# Nanobody design against a bacterial ABM domain-containing protein

The target is a bacterial ABM domain-containing protein.

Target sequence: MYLLQGKLLAKEGEREQLAAILLQAAALMEQAEGCRLYAVATQAADPYGVHITELWKDQSAHDASLNVAGVRELIMQAMPLLAEPPQKGQEYTVLGGLGI

Starting nanobody sequence: DVQLVESGGGLVQPGGSLRLSCAASGFTFDIYFMGWFRQAPGKEREFIGAIFGDEPEAYYEVSEKGRFTISRDNSKNTLYLQMNSLRPEDTAVYYCAAFLIRHFVNSDSYWGQGTLVTVSS

This is the structural model for those sequences.
Amino acid sequence: MYLLQGKLLAKEGEREQLAAILLQAAALMEQAEGCRLYAVATQAADPYGVHITELWKDQSAHDASLNVAGVRELIMQAMPLLAEPPQKGQEYTVLGGLGI
Amino acid sequence: DVQLVESGGGLVQPGGSLRLSCAASGFTFDIYFMGWFRQAPGKEREFIGAIFGDEPEAYYEVSEKGRFTISRDNSKNTLYLQMNSLRPEDTAVYYCAAFLIRHFVNSDSYWGQGTLVTVSS
Repeated sequence: MYLLQGKLLAKEGEREQLAAILLQAAALMEQAEGCRLYAVATQAADPYGVHITELWKDQSAHDASLNVAGVRELIMQAMPLLAEPPQKGQEYTVLGGLGI
Repeated sequence: DVQLVESGGGLVQPGGSLRLSCAASGFTFDIYFMGWFRQAPGKEREFIGAIFGDEPEAYYEVSEKGRFTISRDNSKNTLYLQMNSLRPEDTAVYYCAAFLIRHFVNSDSYWGQGTLVTVSS
């Protein structure tokens, strides 16, 4: 399985709009084969960060999901809300675990 | 190796136009999210607009709509920024960037060195 973790930093006052865009993307993943988890989260102590954790059957399933209608548009809508250019995220090969 | 090289910057009068180029090498242009950013002296780097390499249409920051146009030539592996009706506030270093975006997780990023645009009488 293929695990992704990332953090996007919103401009002042934009965190909730940014989170809403990511939640719309999560709703679109109901159409995607192989999506096991697509979690959008914030931290109470950080008014700027929006975190995403994704778990996929494999990288191929993740890459195919970029062609789901609306996904690329949502990515583009998120870009102007960022306080800084996209940071490098983390990618993992999953060895196993509970709930997967 | 991935390289991005901006060119076409310079001095231009208010109301003028300028076209910037970003020559890309070392990757498949059409699988990257390609964008233009700028940084004015003493300010944060700001997003201008972007295009997926395989999409026909670009997306722009709302405040810049109508003055700036992003286009590409895949045969030359080159991204363009056409800037019209330039104002002194547009004075900045302009950067081309490429991102391999996996949904909202950025896997790779590459930046050019920038090209200076000065809008002054």

All structures and binding outcomes described here are computed, and none has been measured.

## CDR2 and the target's helical face

The first candidate carries F52W in the binder's CDR2 (numbering runs sequentially along each chain, not by an antibody scheme). The original phenylalanine rests against target R72 and I75. Carrying F52W, the binder forms a stronger predicted interaction than the starting design. Tryptophan keeps both contacts and adds target M76, so its larger ring probably covers more of this helix. The candidate becomes the reference, the best design so far, on which subsequent edits are made and against which they are judged.

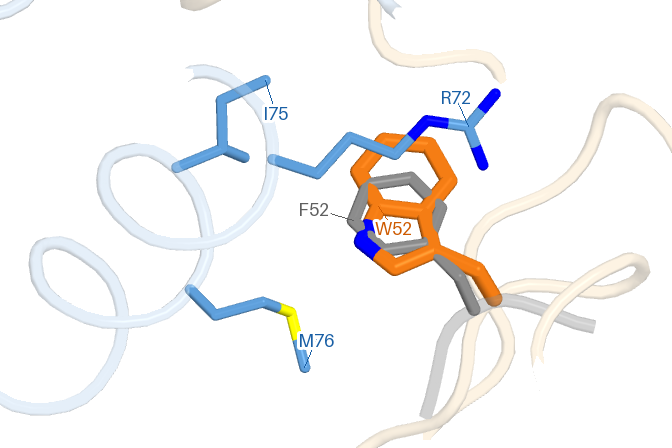
F52W beside target R72, I75 and M76, with the old side chain gray, the new one orange and target residues blue. Only one of the repeated predictions is pictured each time, with dashes for its possible hydrogen bonds; the text follows the consensus of the predictions, so the two can differ.

## CDR3 along the target's strands and adjoining loop

D108I replaces a CDR3 aspartate that forms a salt bridge with target K88. Introducing it leaves the predicted affinity essentially unchanged. Isoleucine finds no lasting partner on the target, which suggests that the salt bridge contributes little overall. The edit is not retained.

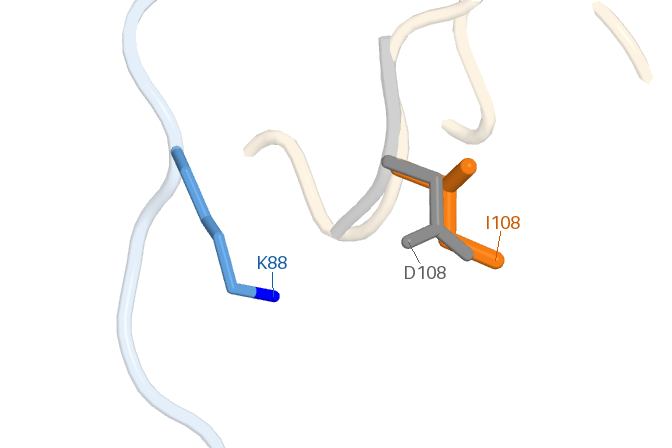
D108I shown with target K88.

V105I lengthens a CDR3 side chain lying against target L4, Q5, G6 and G89. With this edit in place, the binder is expected to bind better. Isoleucine keeps the first three contacts, reaches target L8 and I52, and forms a backbone hydrogen bond with target G89. The added carbon plausibly fills hydrophobic space over the strands, although neighbouring contacts also shift. V105I joins F52W in the reference.

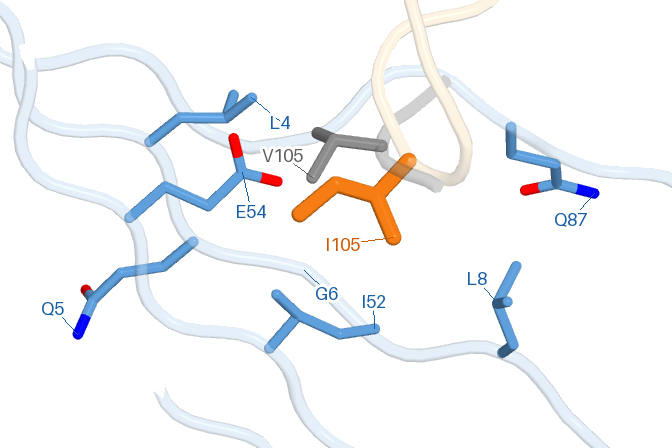
V105I among target L4, Q5, G6, L8 and I52.

Y59M+I105Y alters both that isoleucine and a CDR2 tyrosine touching target M76. With this pair, the modelled complex seems more loosely bound. Binder M59 contacts target M76 and Q77, while Y105 gains a hydrogen bond to target E54 but loses L8 and the backbone bond to G89. The ring may be too bulky to sit as isoleucine does, though the two edits cannot be separated. Neither is kept.

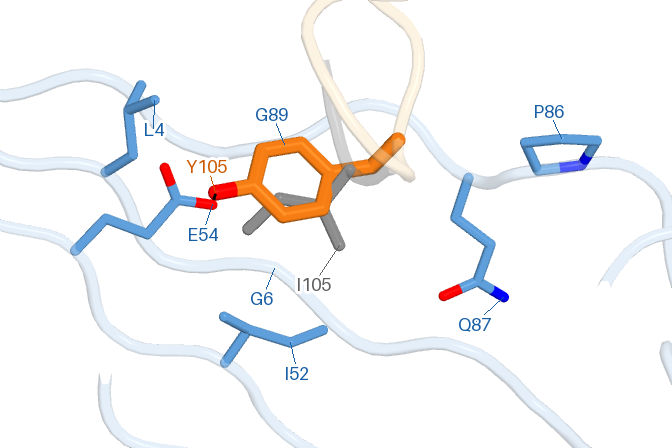
I105Y with target L4, G6, I52, E54 and G89.

In F99A+S107Q, the outgoing phenylalanine touches target M79 and P85, and the serine touches target P86 while pairing its backbone with K88. This candidate forms a weaker predicted interaction than the reference and is dropped. Alanine makes no persistent contact, and glutamine stays against target P86 without the backbone bond. Either the lost hydrophobic surface or the lost pairing could be responsible.

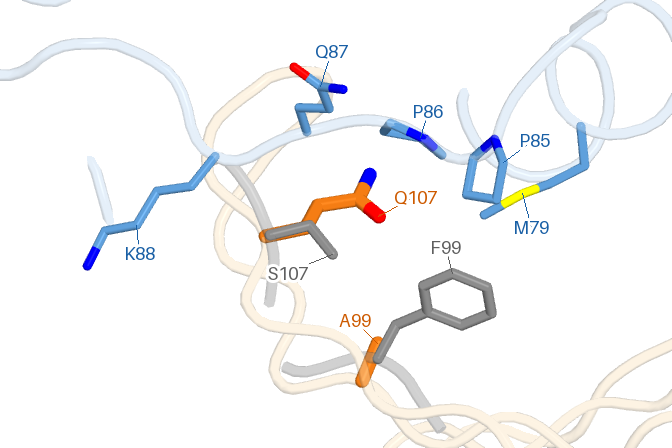
F99A+S107Q near target M79, P85, P86, Q87 and K88.

## Charged contacts and the loop around target P86

E55Y+R102Y exchanges two charged binder residues: E55 forms a salt bridge with target R72, and R102 with target D63. Introducing the pair decreases the computed affinity, so the reference stands. Binder Y55 lies against target R72 and hydrogen-bonds to E73, while Y102 meets target H62, D63 and L66. These contacts apparently fail to offset the loss of the salt bridges or a disturbance at binder I105, which no longer holds target L8 or G89.

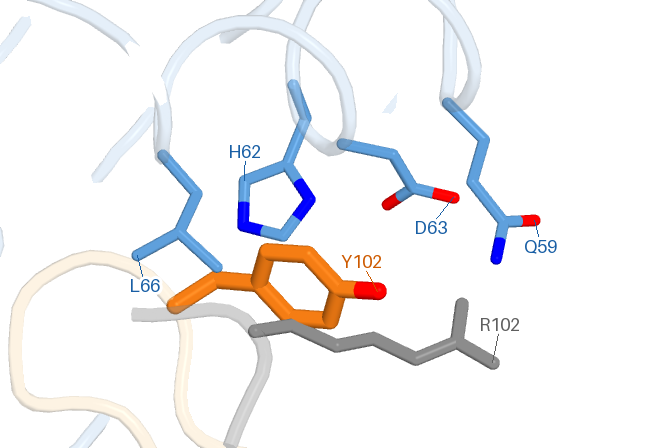
R102Y beside target Q59, H62, D63 and L66.

S107V changes only the serine that touches target P86 and bonds to the K88 backbone. With valine in place, the binder is expected to bind less well, and the edit is set aside. Both interactions persist, and binder D108 gains a salt bridge with target K88, so the contacts do not explain the decline.

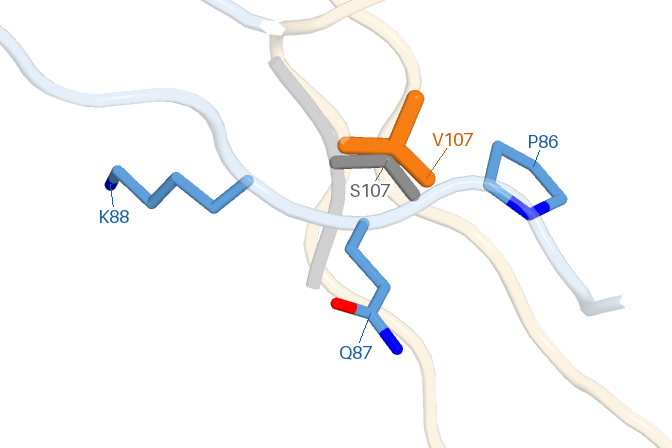
S107V with target P86, Q87 and K88.

S107Y puts an aromatic ring at the same site beside target P86 and K88. The predicted complex seems more loosely bound, and serine remains. Tyrosine contacts target P86 and Q87 and hydrogen-bonds to their backbone, but the pairing with K88 disappears and binder F99 leaves target P85. Accommodating the ring may displace this stretch of CDR3.

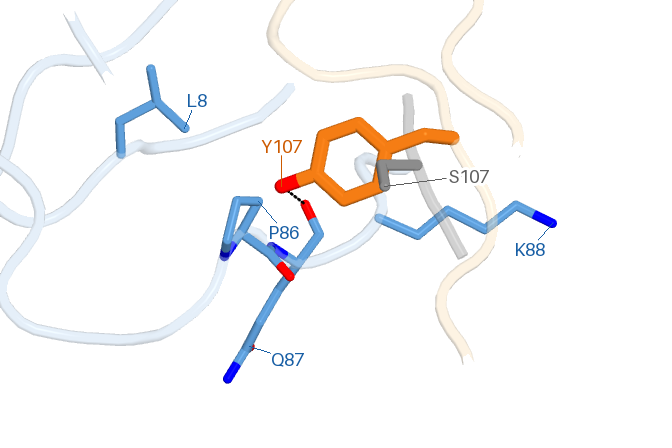
S107Y with target L8, P86, Q87 and K88.

## The helices bearing target H62 and M76

F33M+H103S combines a CDR1 edit with one in CDR3. Binder F33 touches target M76 and M79, while H103 sits among target M29, Y38, H62, S65 and V71, hydrogen-bonding to S65. Carrying both edits, the binder forms a stronger predicted interaction than the reference. Methionine retains only target M76, and serine touches and hydrogen-bonds to target H62. Since the contacts narrow, a small polar residue may simply fit with less strain than histidine, but neither edit can be credited alone. Both enter the reference.

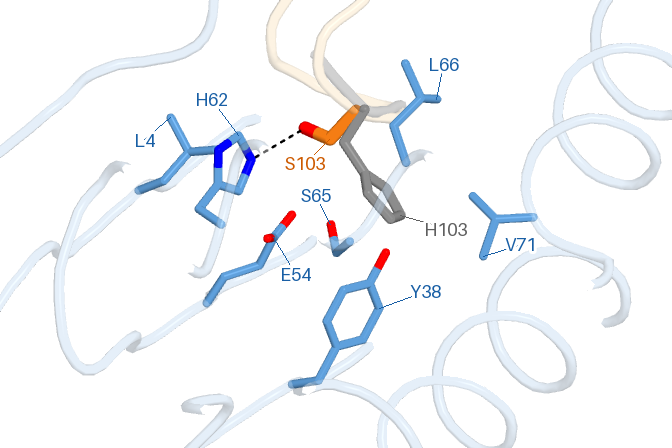
H103S among target Y38, E54, H62, S65, L66 and V71.

## The target's proline loop and hydrophobic pocket

S109L replaces a CDR3 serine that only grazes target P86. Introducing leucine leaves the computed affinity about where it was. It reaches target P85 and Q87, and binder F37 also meets P85, but this extra contact appears to be worth little. The reference is unchanged.

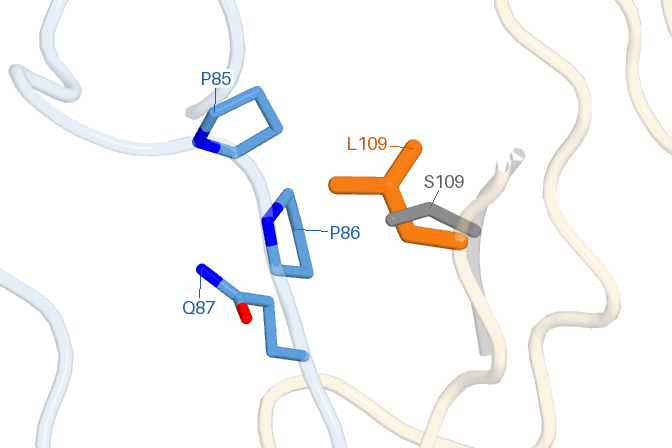
S109L beside target P85, P86 and Q87.

F104Y+S107I edits a phenylalanine enclosed by target L8, I21, L22, A25, L74 and I75, together with the serine that now hydrogen-bonds to the backbone of target P86 and K88. With both in place, the binder is expected to bind far worse, and neither is retained. Tyrosine bonds to the backbone of target V71 but loses L8 and I21, whereas isoleucine touches target P86 and preserves the K88 pairing. A hydroxyl in a nonpolar pocket is the likelier cause, although this candidate does not isolate it.

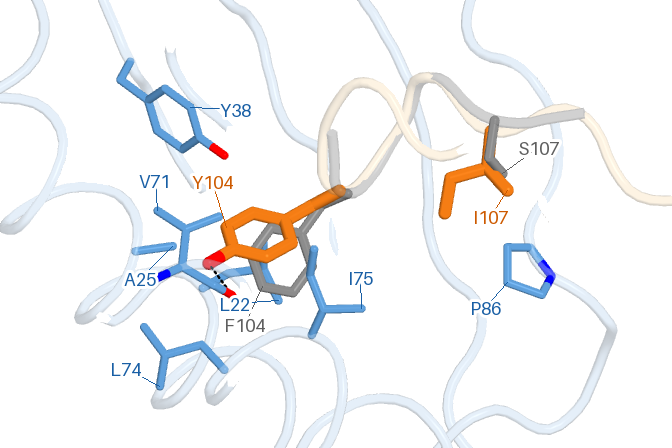
F104Y+S107I with target L22, A25, V71, L74, I75 and P86.

S107V is next made on the reference containing F33M+H103S, replacing the same serine bonded to target P86 and K88. With this edit, the modelled complex seems more tightly bound. Valine keeps the backbone bond to target K88 and lies against P86 and Q87, as might suit a compact, β-branched residue in an extended chain. The same edit was unfavourable before F33M+H103S, so its value evidently depends on the surrounding sequence, for reasons the contacts leave unclear. The reference now includes V107.

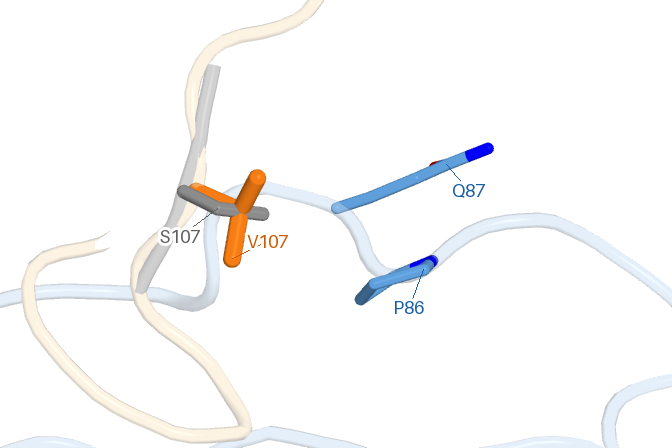
S107V against target P86 and Q87.

## Hydrophobic contacts on the strands and helical face

M33F+I105T restores phenylalanine where methionine touches target M76, and replaces the isoleucine spanning target L4, Q5, G6, L8 and I52. The candidate forms a far weaker predicted interaction than the reference and is discarded. Binder F33 still meets target M76. Threonine preserves the backbone bond to target G89 but rests only on G6 and I52. A smaller, polar side chain probably covers the strands poorly, and the reversion may add to the loss.

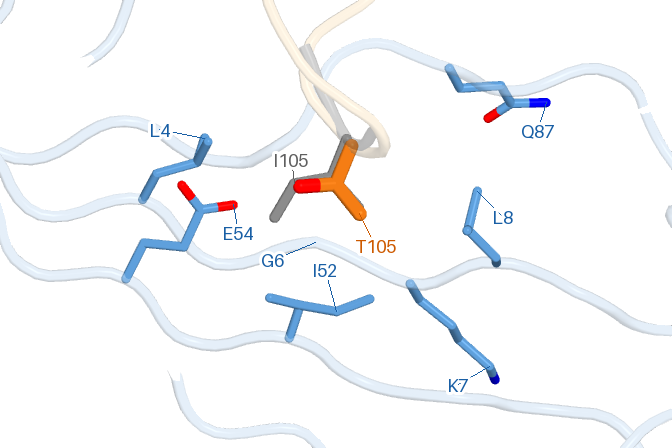
I105T with target L4, G6, K7, L8, I52 and E54.

W52F reverts the binder tryptophan, which by now touches target L66, R72, I75 and M76. Introducing phenylalanine decreases the predicted affinity. The smaller ring holds only target R72 and M76, supporting the inference that broad coverage of this surface matters. Tryptophan stays.

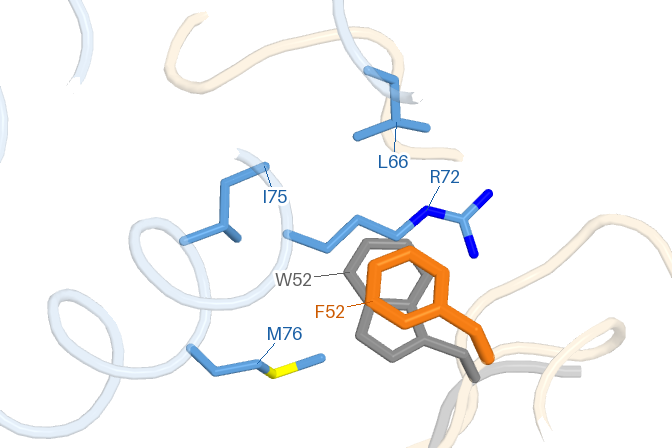
W52F beside target L66, R72, I75 and M76.

I101M+I105T replaces two CDR3 isoleucines, the first against target I75 and the second across the strands at target L4, L8 and I52. With these edits, the binder is expected to bind worse, and they are not kept. Methionine maintains the I75 contact, while threonine hydrogen-bonds to target E54 but loses L4 and Q5. Both candidates containing I105T thus lose ground, which implicates threonine without testing it alone.

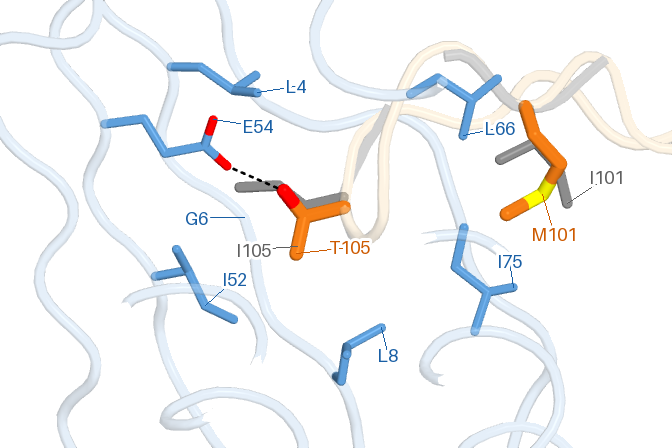
I101M+I105T with target L4, G6, L8, I52, E54 and I75.

## CDR2 around target R72 and M76

A50L+E55A changes a binder alanine in marginal contact with target M76 and the glutamate paired with target R72. The computed complex seems far more loosely bound, and the reference stands. Leucine presses against target M76 and M79, while the new alanine has no stable partner. Crowding by leucine or loss of the salt bridge could each contribute.

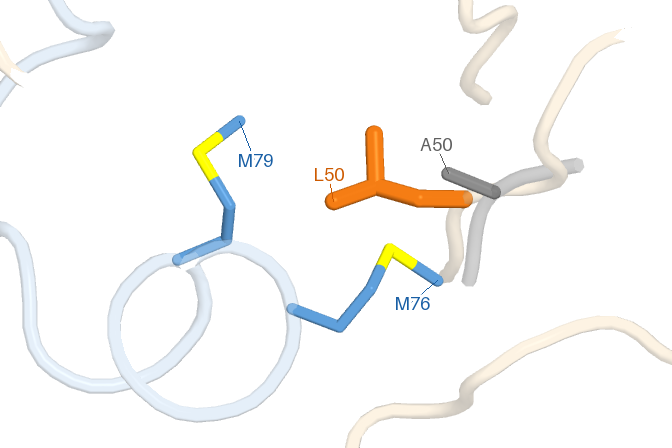
A50L next to target M76 and M79.

E55N alters only that glutamate, the salt-bridge partner of target R72. Carrying it, the binder forms a predicted interaction roughly matching that of the reference, which keeps E55. Asparagine makes no consistent contact, so the bridge appears dispensable, perhaps because binder D54 also pairs with target R72. By inference, A50L is the likelier source of the preceding loss.

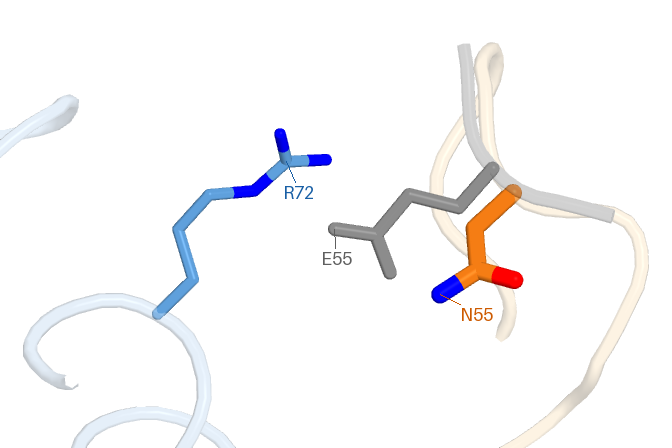
E55N shown with target R72.

## The tip of CDR3

S103D replaces the serine that touches and hydrogen-bonds to target H62. Introducing aspartate lowers the modelled affinity, and serine is retained. The interactions with H62 survive, but the carboxylate lies close to target E54, making repulsion between like charges a reasonable explanation.

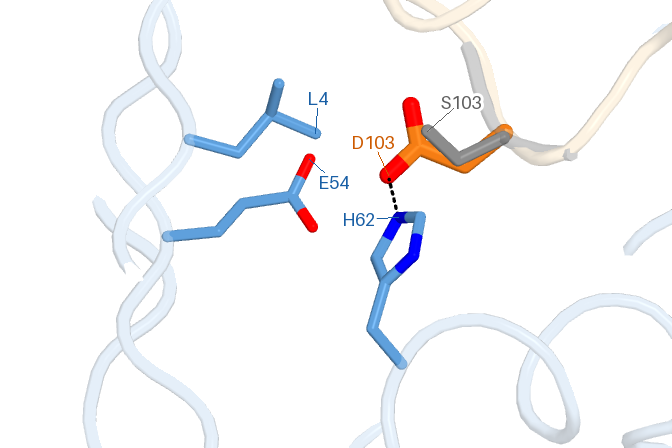
S103D with target L4, E54 and H62.

F104W enlarges the ring held among target L8, I21, L22, A25, L74 and I75. With tryptophan in place, the binder is expected to bind far worse, so phenylalanine stays. The new ring keeps those neighbours and adds target I52 and A78. However, binder N106 loses target Y2 and H62, and V107 loses its backbone bond to target K88. The pocket probably admits the larger ring only by shifting the adjoining part of CDR3.

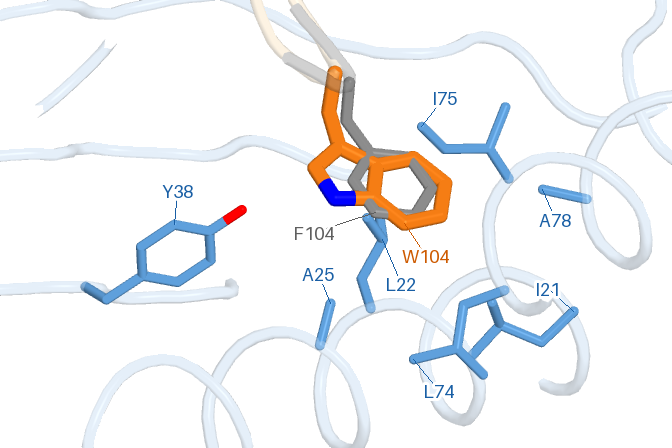
F104W among target I21, L22, A25, Y38, L74, I75 and A78.

## The resulting design and what the target favours

The best design overall carries F33M+F52W+H103S+V105I+S107V. It is predicted to bind far better than the starting nanobody, and its interface is modelled with confidence.

Final sequence: DVQLVESGGGLVQPGGSLRLSCAASGFTFDIYMMGWFRQAPGKEREFIGAIWGDEPEAYYEVSEKGRFTISRDNSKNTLYLQMNSLRPEDTAVYYCAAFLIRSFINVDSYWGQGTLVTVSS

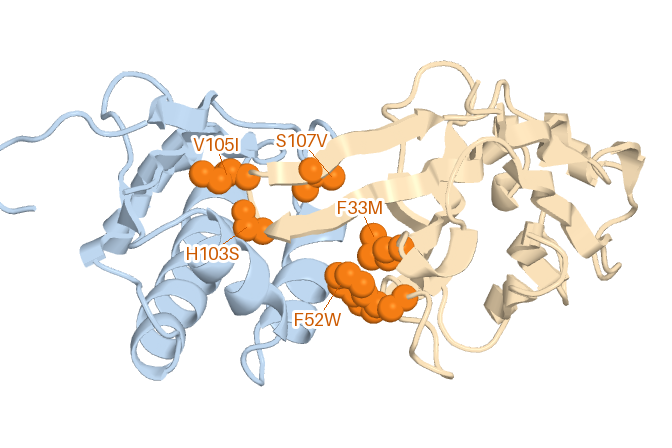
The whole final complex, with the target pale blue, the binder pale orange and side chains that differ from the start as orange spheres.

The predictions favour a CDR3 that fits the target's hydrophobic surface closely. Binder position 104 is best served by phenylalanine in the pocket around target I21, L22 and L74, and position 105 by isoleucine across the strands. Backbone hydrogen bonds from binder 105 and 107 to target G89 and K88 accompany this packing. A small, neutral, polar residue suits binder 103, beside target H62 and E54. Serine there is favoured jointly with methionine at binder 33, and valine at 107 helps only once that pair is present.

On the helical face, the predictions favour a broad tryptophan ring at binder 52. Binder M33, F47, Y59, F99 and I101 complete the cover over target I75, M76, M79 and P80, and binder 50 probably needs to remain small. The salt bridges from binder 55 and 108 appear individually expendable, and extra contact from 109 brings no clear gain.

The edits to avoid on this evidence are tryptophan at binder 104, negative charge at 103 and tyrosine at 107. Paired edits also argue, less directly, against tyrosine at 104, tyrosine or threonine at 105, and leucine at 50. Added contact alone does not secure better predicted binding, and a larger side chain seems to help only where it fits without disturbing the backbone pairing beside it.